The target, an LTXXQ motif family protein from Piscirickettsiaceae, poses a problem of mixed chemistry. Its helices carry leucines, isoleucines and methionines close to arginines, lysines and asparagines, so a binder has to cover greasy surface without stranding the polar groups beside it.

Target sequence: MRKPFIHAVLGAALLSASSQVMANETGVCKAVVPTAQAIRATLHANYLPNFIPMIVNSEKELNLTAEQCRTFNKFRSEKAVKGKQLIEKINKMEQESRVMALQGESLEVIKQRHAKIAELREKLVEGKMKCHQFVKKVLSAEQYAKLVKEIYPQMRTKAMEIINVK

The starting design is a helical minibinder of 79 residues: QTVEELVSELIKTMTPEQLVAFKFVMAPIVAEAGGGPPPGDPEEQEEKIQAMMFLTEEQMDKLYEVVKLAKEAIKKQLQ

Predicted starting complex, target first:
Amino acid sequence: MRKPFIHAVLGAALLSASSQVMANETGVCKAVVPTAQAIRATLHANYLPNFIPMIVNSEKELNLTAEQCRTFNKFRSEKAVKGKQLIEKINKMEQESRVMALQGESLEVIKQRHAKIAELREKLVEGKMKCHQFVKKVLSAEQYAKLVKEIYPQMRTKAMEIINVK
Amino acid sequence: QTVEELVSELIKTMTPEQLVAFKFVMAPIVAEAGGGPPPGDPEEQEEKIQAMMFLTEEQMDKLYEVVKLAKEAIKKQLQ
Repeated sequence: MRKPFIHAVLGAALLSASSQVMANETGVCKAVVPTAQAIRATLHANYLPNFIPMIVNSEKELNLTAEQCRTFNKFRSEKAVKGKQLIEKINKMEQESRVMALQGESLEVIKQRHAKIAELREKLVEGKMKCHQFVKKVLSAEQYAKLVKEIYPQMRTKAMEIINVK
Repeated sequence: QTVEELVSELIKTMTPEQLVAFKFVMAPIVAEAGGGPPPGDPEEQEEKIQAMMFLTEEQMDKLYEVVKLAKEAIKKQLQ
């Protein structure tokens, strides 16, 4: 009895989530709404933390000032364009390399393209670390310590617990 | 509170980037409910972990309850 019901309910939830156009963020720190392309770009595997979304979601816990929130929103909006362009270039080069490989392109040419892609991925790492440096400058030492030592590890542990549910 | 009620409440609070995280977490569970294979090693699921870092603590807690209830229901249906 519940077997068809649970599958149907969970399936319907996925369809509802897919059809939702946009949900507005509330509060000063949540004024910026990302595009669908930016969302896909931020979901690629990346071992470096994305601090700014977590900071704005933790406005109360961090006791953020309105000025800090405005500063993070400005940085986030300015960086999103540059990051999106970089990711689009990487994806295009990867897609072209796939086509070339299927057409019998040489190892040497594919390796040269891979080296170019690696340079672009290093720029993504640089951008994330510059973002971390920016966060450290804008937050107080106490706020930054709470972010890095308490908030981030706690949220990562919760994510791991969700994945480990048997 | 029912799985349906929790899901409805949770989805209403989410931005588009948060909804993608919800989909990443729930899609394999929906497949499992339909008889598909269970999820893989958690350490191999870094992309899902990074996506969930866009959620608030409250959203994470609610998502945990949704997943827990869904997994319990799947186990009961397979017995």

A script chooses the edits, applying each round's set to the best design so far. Nothing here is measured at the bench: structures and effects on binding alike come from computation.

## Round 1: Positions 11, 17, 71 and 78

The binder's edits are Ile11 to Leu, Glu17 to Leu, Lys71 to Trp and Leu78 to Phe. Glu17 forms a salt bridge with target Arg76, Lys71 lies against target Val165 and Lys166, and the other two make little or no contact.

The variant is a much poorer predicted binder and cannot be placed reliably on the target. Leucine cannot pair with arginine, a plausible cost, though no edit is isolated.

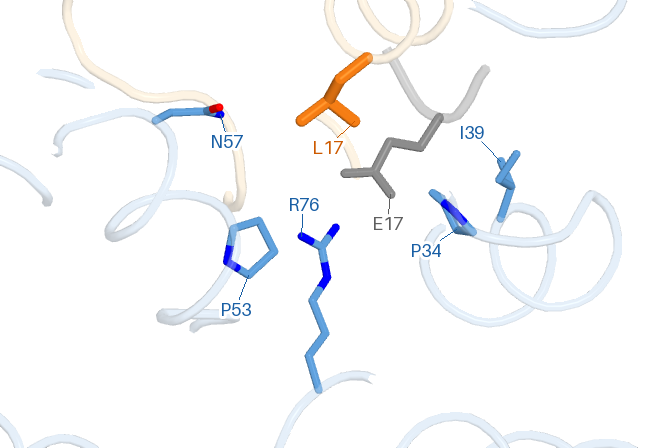
Glu17 to Leu, overlaid on the earlier pose near target Pro34, Ile39 and Arg76, with the old side chain gray, the new one orange and target residues blue. Throughout, dashed lines are the polar contacts of just the one model drawn; the text goes by what most predictions agree on, which may be fewer bonds.

## Round 2: Positions 24 and 78

Phe24 to Tyr and Leu78 to Phe alter residues with no lasting target contact.

The pair is predicted to be harmless but brings no gain and is not kept. Tyr24 only grazes target Arg40 and Phe78 stays clear, which probably explains the indifference.

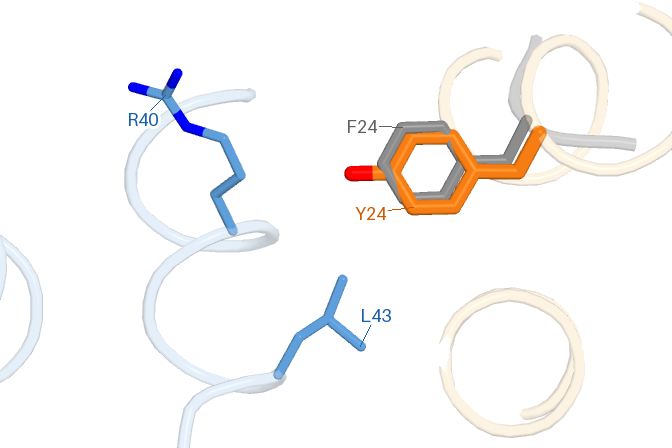
Phe24 to Tyr beside target Arg40 and Leu43.

## Round 3: Positions 47, 54, 55 and 71

This round combines Glu47 to Lys, Phe54 to His, Leu55 to Ala and Lys71 to Leu. Glu47 touches target Leu43, while Phe54 rests on target Pro53 and hydrogen-bonds through its backbone to target Asn57. Leu55 is peripheral, and Lys71 meets the target's C-terminus.

The set is predicted to be very harmful, leaving no dependable model of the complex. Polar histidine may cover the proline less well than phenylalanine does.

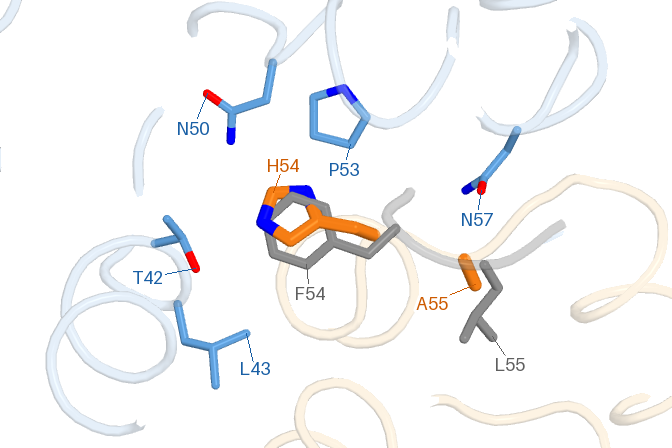
Phe54 to His and Leu55 to Ala, overlaid on the earlier pose near target Pro53 and Asn57.

## Round 4: Positions 16, 19, 23 and 64

The edits are Pro16 to Glu, Leu19 to Phe, Lys23 to Val and Tyr64 to Trp. Pro16 is marginal, Leu19 touches target Ala17 and Gln20, Lys23 hydrogen-bonds to target Ser18, and Tyr64 covers target Glu161, Ile162 and Val165.

A poorer predicted binder results. Phe19 finds target Ala13, Ser16 and Ala17, but Val23 loses the hydrogen bond and Trp64 misses target Val165. Either loss could contribute.

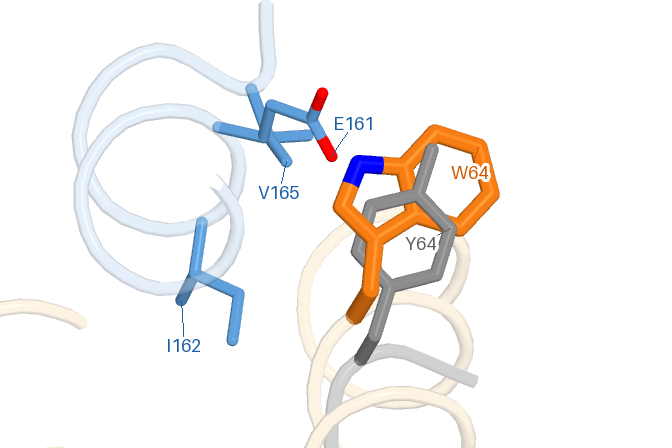
Tyr64 to Trp beside target Glu161, Ile162 and Val165.

## Round 5: Positions 19, 20, 50 and 57

Leu19 to Tyr comes with Val20 to Ala, Gln50 to Glu and Glu57 to Lys. Leu19 meets the target's N-terminal helix, Val20 grazes target Ile39, and Gln50 touches target Asn46. Glu57 pairs with target Lys158 but sits near the like charge of target Glu61.

These edits are predicted to be harmless, and the starting design stays. Tyr19 hydrogen-bonds to the backbone of target Leu14, Glu50 keeps its neighbor, and Lys57 nearly leaves the interface. The lost salt bridge seems dispensable or compensated.

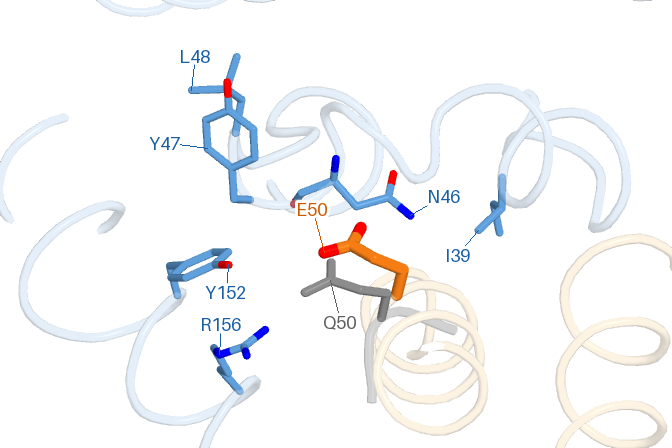
Gln50 to Glu among target Asn46, Tyr47 and Arg156.

## Round 6: Positions 19, 61, 75 and 77

Here Leu19 to Met joins Asp61 to Met, Lys75 to Phe and Gln77 to Ile. Leu19 touches target Ala17 and Gln20, Asp61 pairs with target Lys158, Lys75 hydrogen-bonds to the backbone of target Lys166, and Gln77 meets target Arg2.

The design is a far poorer predicted binder. Met19 and Ile77 still reach the target, but Met61 and Phe75 do not, suggesting that polar links are surrendered with no nonpolar contact in their place.

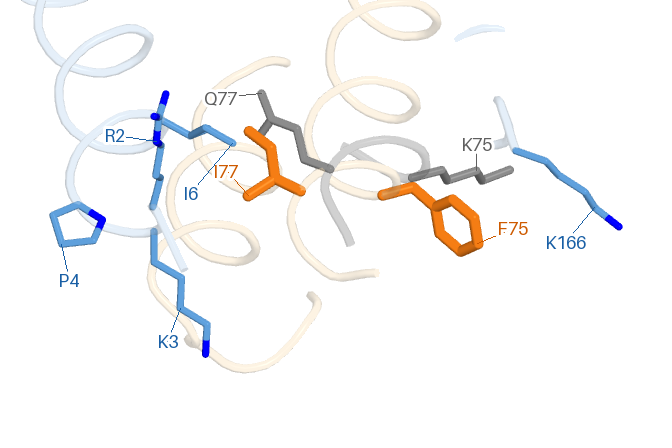
Gln77 to Ile and Lys75 to Phe, with target Arg2, Ile6 and Lys166.

## Round 7: Positions 22, 30, 49 and 61

The edits are Phe22 to Arg, Val30 to Leu, Ile49 to Gln and Asp61 to Trp. Phe22 and Val30 line the target's N-terminal helix, Ile49 sits against target Arg156, Ala159 and Met160, and Asp61 pairs with target Lys158.

Together they are predicted to be very harmful, and no trustworthy placement emerges. Polar groups on nonpolar surface and the removal of the salt bridge are both possible causes.

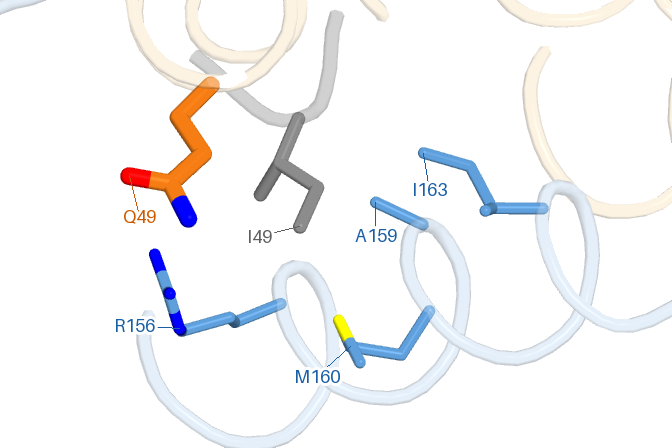
Ile49 to Gln, overlaid on the earlier pose near target Ala159, Met160 and Ile163.

## Round 8: Positions 42 and 57

Pro42 to Glu changes a residue outside the interface. Glu57 to Phe replaces the acid lying by target Met155, Lys158 and Glu61.

Predicted binding is about unchanged, so neither is kept. Phe57 spreads across those target residues and also reaches the target's Ile151 and Gln154. Its wider contact may simply offset the missing salt bridge.

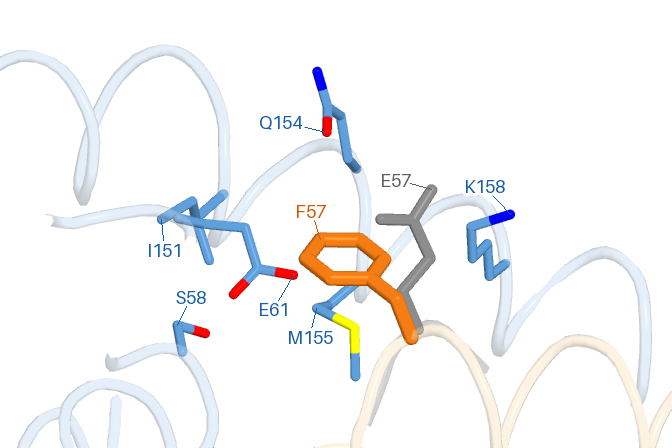
Glu57 to Phe among target Glu61, Ile151, Gln154, Met155 and Lys158.

## Round 9: Positions 34, 42, 53 and 57

This round makes Gly34 to Met, Pro42 to His, Met53 to Tyr and Glu57 to Ala. Gly34 grazes target His7, Pro42 has no steady partner, and Glu57 lies between opposite target charges. Met53, on helix 3, nestles among target Met54, Tyr152, Met155 and Arg156.

The variant is a better predicted binder, and all four edits are carried forward. Tyr53 keeps those neighbors, adds target Pro49 and hydrogen-bonds to target Arg156; a ring with a polar tip seems suited to this mixed pocket. Met34 leans on target His7, His42 stays clear, and Ala57 touches target Lys158 without placing an acid near target Glu61. The credit cannot be divided.

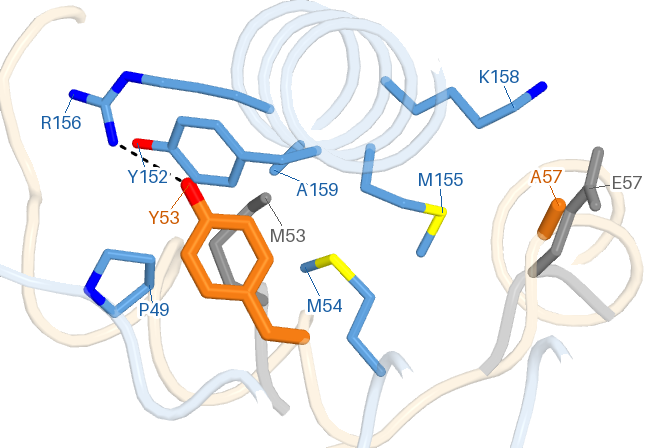
Met53 to Tyr and Glu57 to Ala, with target Pro49, Met54, Arg156 and Lys158.

## Round 10: Positions 51 and 60

Ala51 to Tyr enlarges a residue with no steady target contact. Met60 to Leu alters one resting against target Met155, Lys158, Ala159 and Ile162.

The pair is predicted to be helpful and joins the best design so far. Tyr51 reaches target Ile39 and Leu43, while Leu60 keeps all the methionine's partners except target Ala159. Covering more aliphatic surface with a ring is a likely benefit, although Leu60 may also contribute.

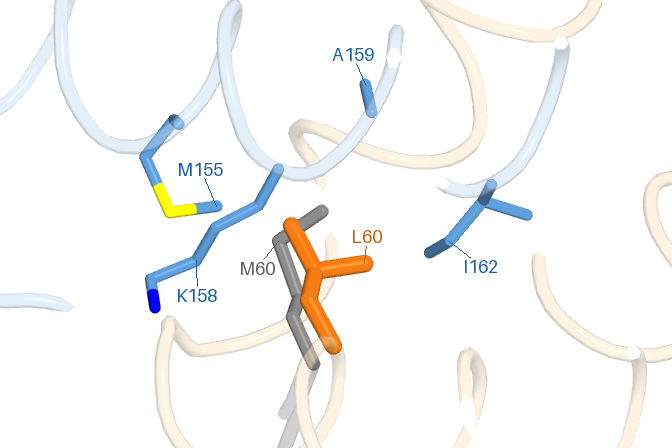
Met60 to Leu beside target Met155, Lys158, Ala159 and Ile162.

## Round 11: Positions 3 and 53

Val3 to Leu accompanies Tyr53 to Glu. Val3 only brushes target Val9 and Leu10, whereas Tyr53 occupies the pocket by target Tyr152 and Arg156.

This is a poorer predicted binder. Leu3 makes no steady contact, and Glu53 hydrogen-bonds to target Asn50 but abandons target Tyr152 and Arg156. Binder Glu17 also loses target Arg76. An acid appears to be no substitute for the ring, even with an arginine nearby.

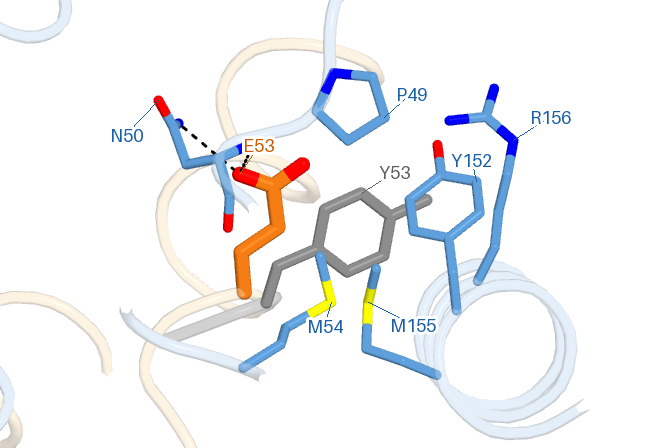
Tyr53 to Glu among target Asn50, Tyr152 and Arg156.

## Round 12: Positions 11, 48, 53 and 64

The edits are Ile11 to Glu, Lys48 to Pro, Tyr53 to Arg and Tyr64 to Trp. Ile11 now touches target Ala17 and Gln20, Lys48 meets target Ile163, Tyr53 fills its pocket, and Tyr64 lies near the target's C-terminus.

The combination is predicted to be very harmful, and the binder's placement is uncertain. Proline may disrupt helix 3, and Arg53 could repel target Arg156.

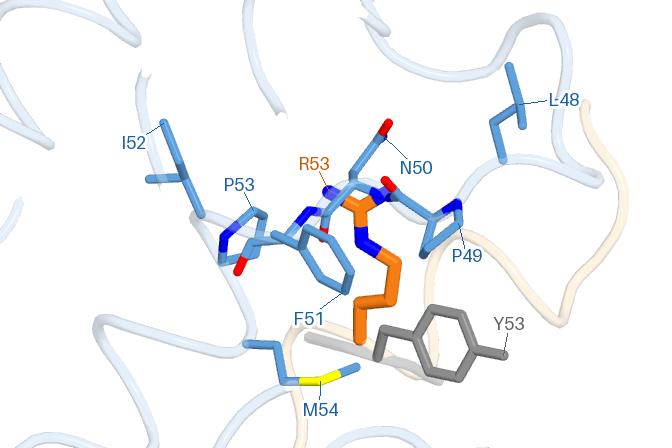
Tyr53 to Arg, overlaid on the earlier pose near target Pro49, Asn50 and Met54.

## Round 13: Positions 46, 54, 55 and 61

Glu46 to Tyr is combined with Phe54 to Leu, Leu55 to Asn and Asp61 to Glu. Glu46 pairs with target Arg156 and Asp61 with target Lys158. Phe54 covers target Ile39 and Pro53, and Leu55 is peripheral.

A much poorer predicted binder results, with a shifted pose. Leu54 keeps the old contacts, but Tyr46 lies against target Asn46 and Tyr47, and Glu61 of the binder scarcely reaches the lysine. Losing these salt bridges, along with that of binder Glu17, probably matters.

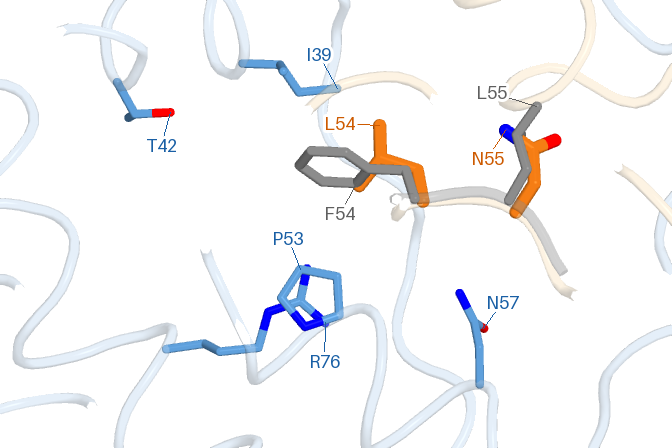
Phe54 to Leu and Leu55 to Asn near target Ile39, Pro53 and Asn57.

## Round 14: Positions 24, 57, 60 and 63

This round makes Phe24 to Glu, Ala57 to Arg, Leu60 to Lys and Leu63 to Ile. Phe24 now rests on target Ala36 and Arg40, while the others line the target helix bearing Lys158 and Ile162.

The set is predicted to be harmful. Arg57 gains a salt bridge to target Glu61, and Lys60 and Ile63 keep their neighbors, but Glu24 nearly disengages and the pose shifts. Placing a lysine against target Met155 and Ile162 may carry a desolvation cost.

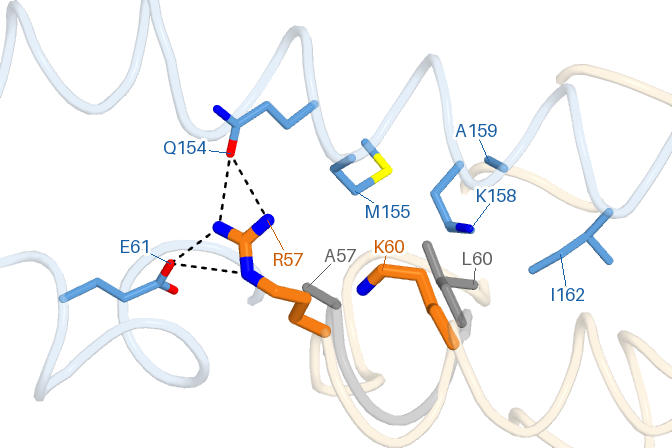
Leu60 to Lys and Ala57 to Arg, with target Glu61, Met155, Lys158 and Ile162.

## Round 15: Positions 12, 45, 47 and 71

The edits are Lys12 to Thr, Gln45 to Lys, Glu47 to Lys and Lys71 to Met. Lys12 is outside the interface, Gln45 touches target Ile163, Glu47 touches target Leu43, and Lys71 hydrogen-bonds to the backbone of target Val165.

The variant is a far poorer predicted binder. Met71 loses the hydrogen bond, but the contacts otherwise change too little to explain the drop. Extra positive charge on helix 3 may be unwelcome near the target's arginines.

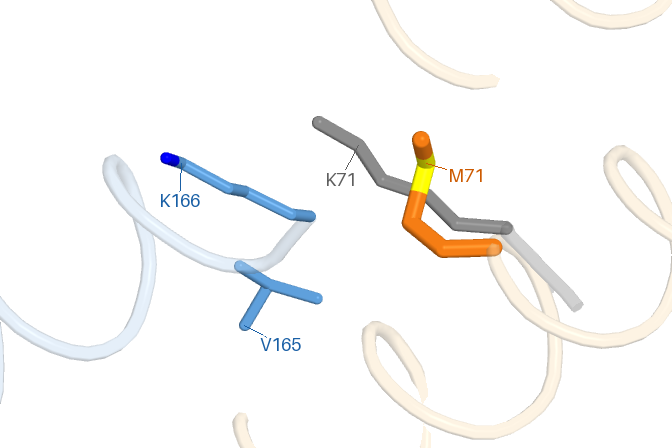
Lys71 to Met beside target Val165 and Lys166.

## Round 16: Positions 11, 18, 54 and 75

Ile11 to Leu comes with Gln18 to His, Phe54 to Val and Lys75 to Arg. Ile11 meets target Ala17 and Gln20, Gln18 grazes target Asn57, Phe54 covers target Ile39 and Pro53, and Lys75 bonds to the backbone of target Lys166.

These edits are predicted to be harmful. Arg75 preserves its hydrogen bond, Leu11 moves to target Ala12, and Val54 misses target Ile39, perhaps because it is too short. Binder Glu17 again loses its salt bridge.

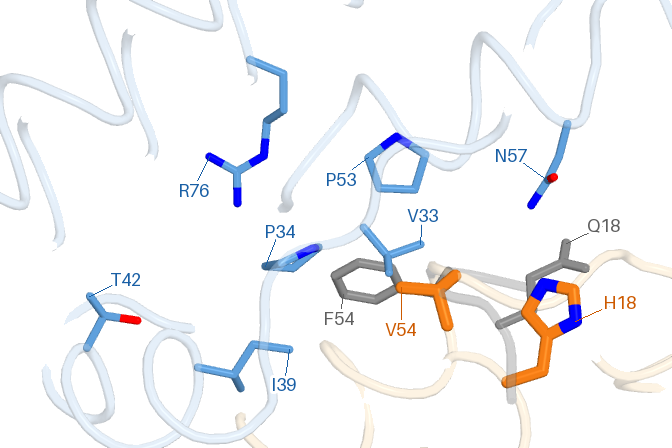
Phe54 to Val and Gln18 to His, with target Val33, Ile39, Pro53 and Asn57.

## Round 17: Positions 29, 61, 71 and 77

The edits are Ile29 to Tyr, Asp61 to Glu, Lys71 to Tyr and Gln77 to Tyr. Ile29 brushes target Leu10, Asp61 pairs with target Lys158, Lys71 bonds to the backbone of target Val165, and Gln77 touches target Ile6.

The result is a much poorer predicted binder. The new glutamate keeps the salt bridge, but Tyr29 and Tyr77 find no steady partner. Hydrogen bonds disappear at binder positions 71 and 53, which may account for part of the decline.

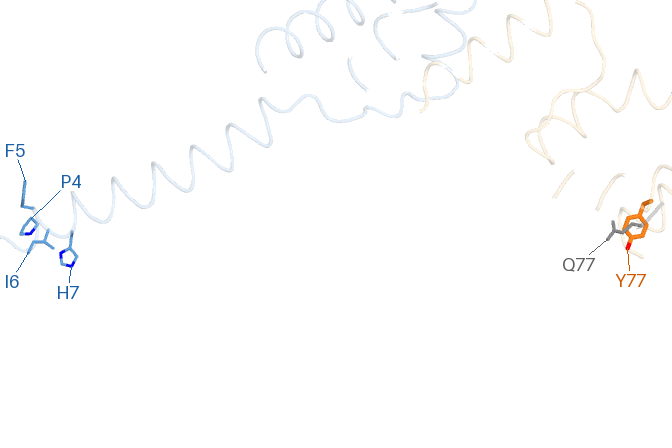
Gln77 to Tyr near target Pro4, Phe5, Ile6 and His7.

## The resulting design

The best design overall comes from round 10. It is a better predicted binder than the start, has a confidently modelled interface, and carries Gly34 to Met, Pro42 to His, Ala51 to Tyr, Met53 to Tyr, Glu57 to Ala and Met60 to Leu.

Final sequence: QTVEELVSELIKTMTPEQLVAFKFVMAPIVAEAMGGPPPGDHEEQEEKIQYMYFLTAEQLDKLYEVVKLAKEAIKKQLQ

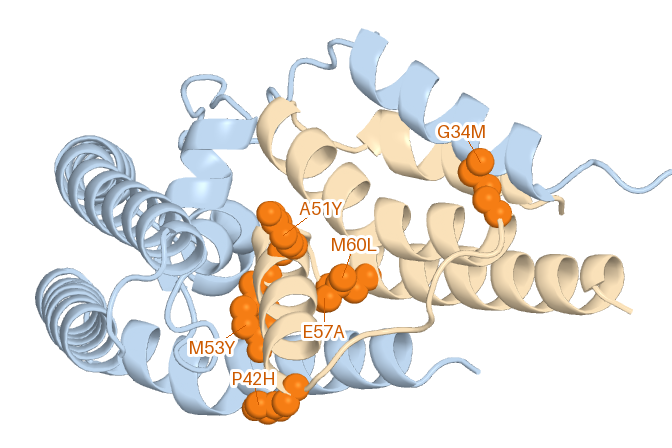
The whole final complex, with the target pale blue, the binder pale orange and side chains that differ from the start as orange spheres.

The predictions favor an aromatic center on binder helix 3: Tyr51 against target Ile39 and Leu43, Tyr53 in the pocket by target Met54 and Arg156, and Phe54 over target Pro53. Nonpolar surface from binder Ile49, Met52, Leu60, Leu63 and Tyr64 covers the target's C-terminal helix, while binder Ile11, Val30 and Met34 line its N-terminal helix.

Around this core, they favor acids at binder positions 17, 46 and 61, facing target Arg76, Arg156 and Lys158, and hydrogen-bond donors at 23, 71 and 75, facing target Ser18 and the C-terminal backbone. Binder positions 42 and 57 appear tolerant of varied side chains.

Because edits always come in groups, the cautions are inferences. The predictions disfavor designs that put charge at binder positions 53 or 60, shrink Phe54, turn Glu47 into lysine, or replace Asp61 or Lys71. They favor extending nonpolar contact where the binder's salt bridges at 17, 46 and 61 and its hydrogen bonds to the target's backbone can stay in place.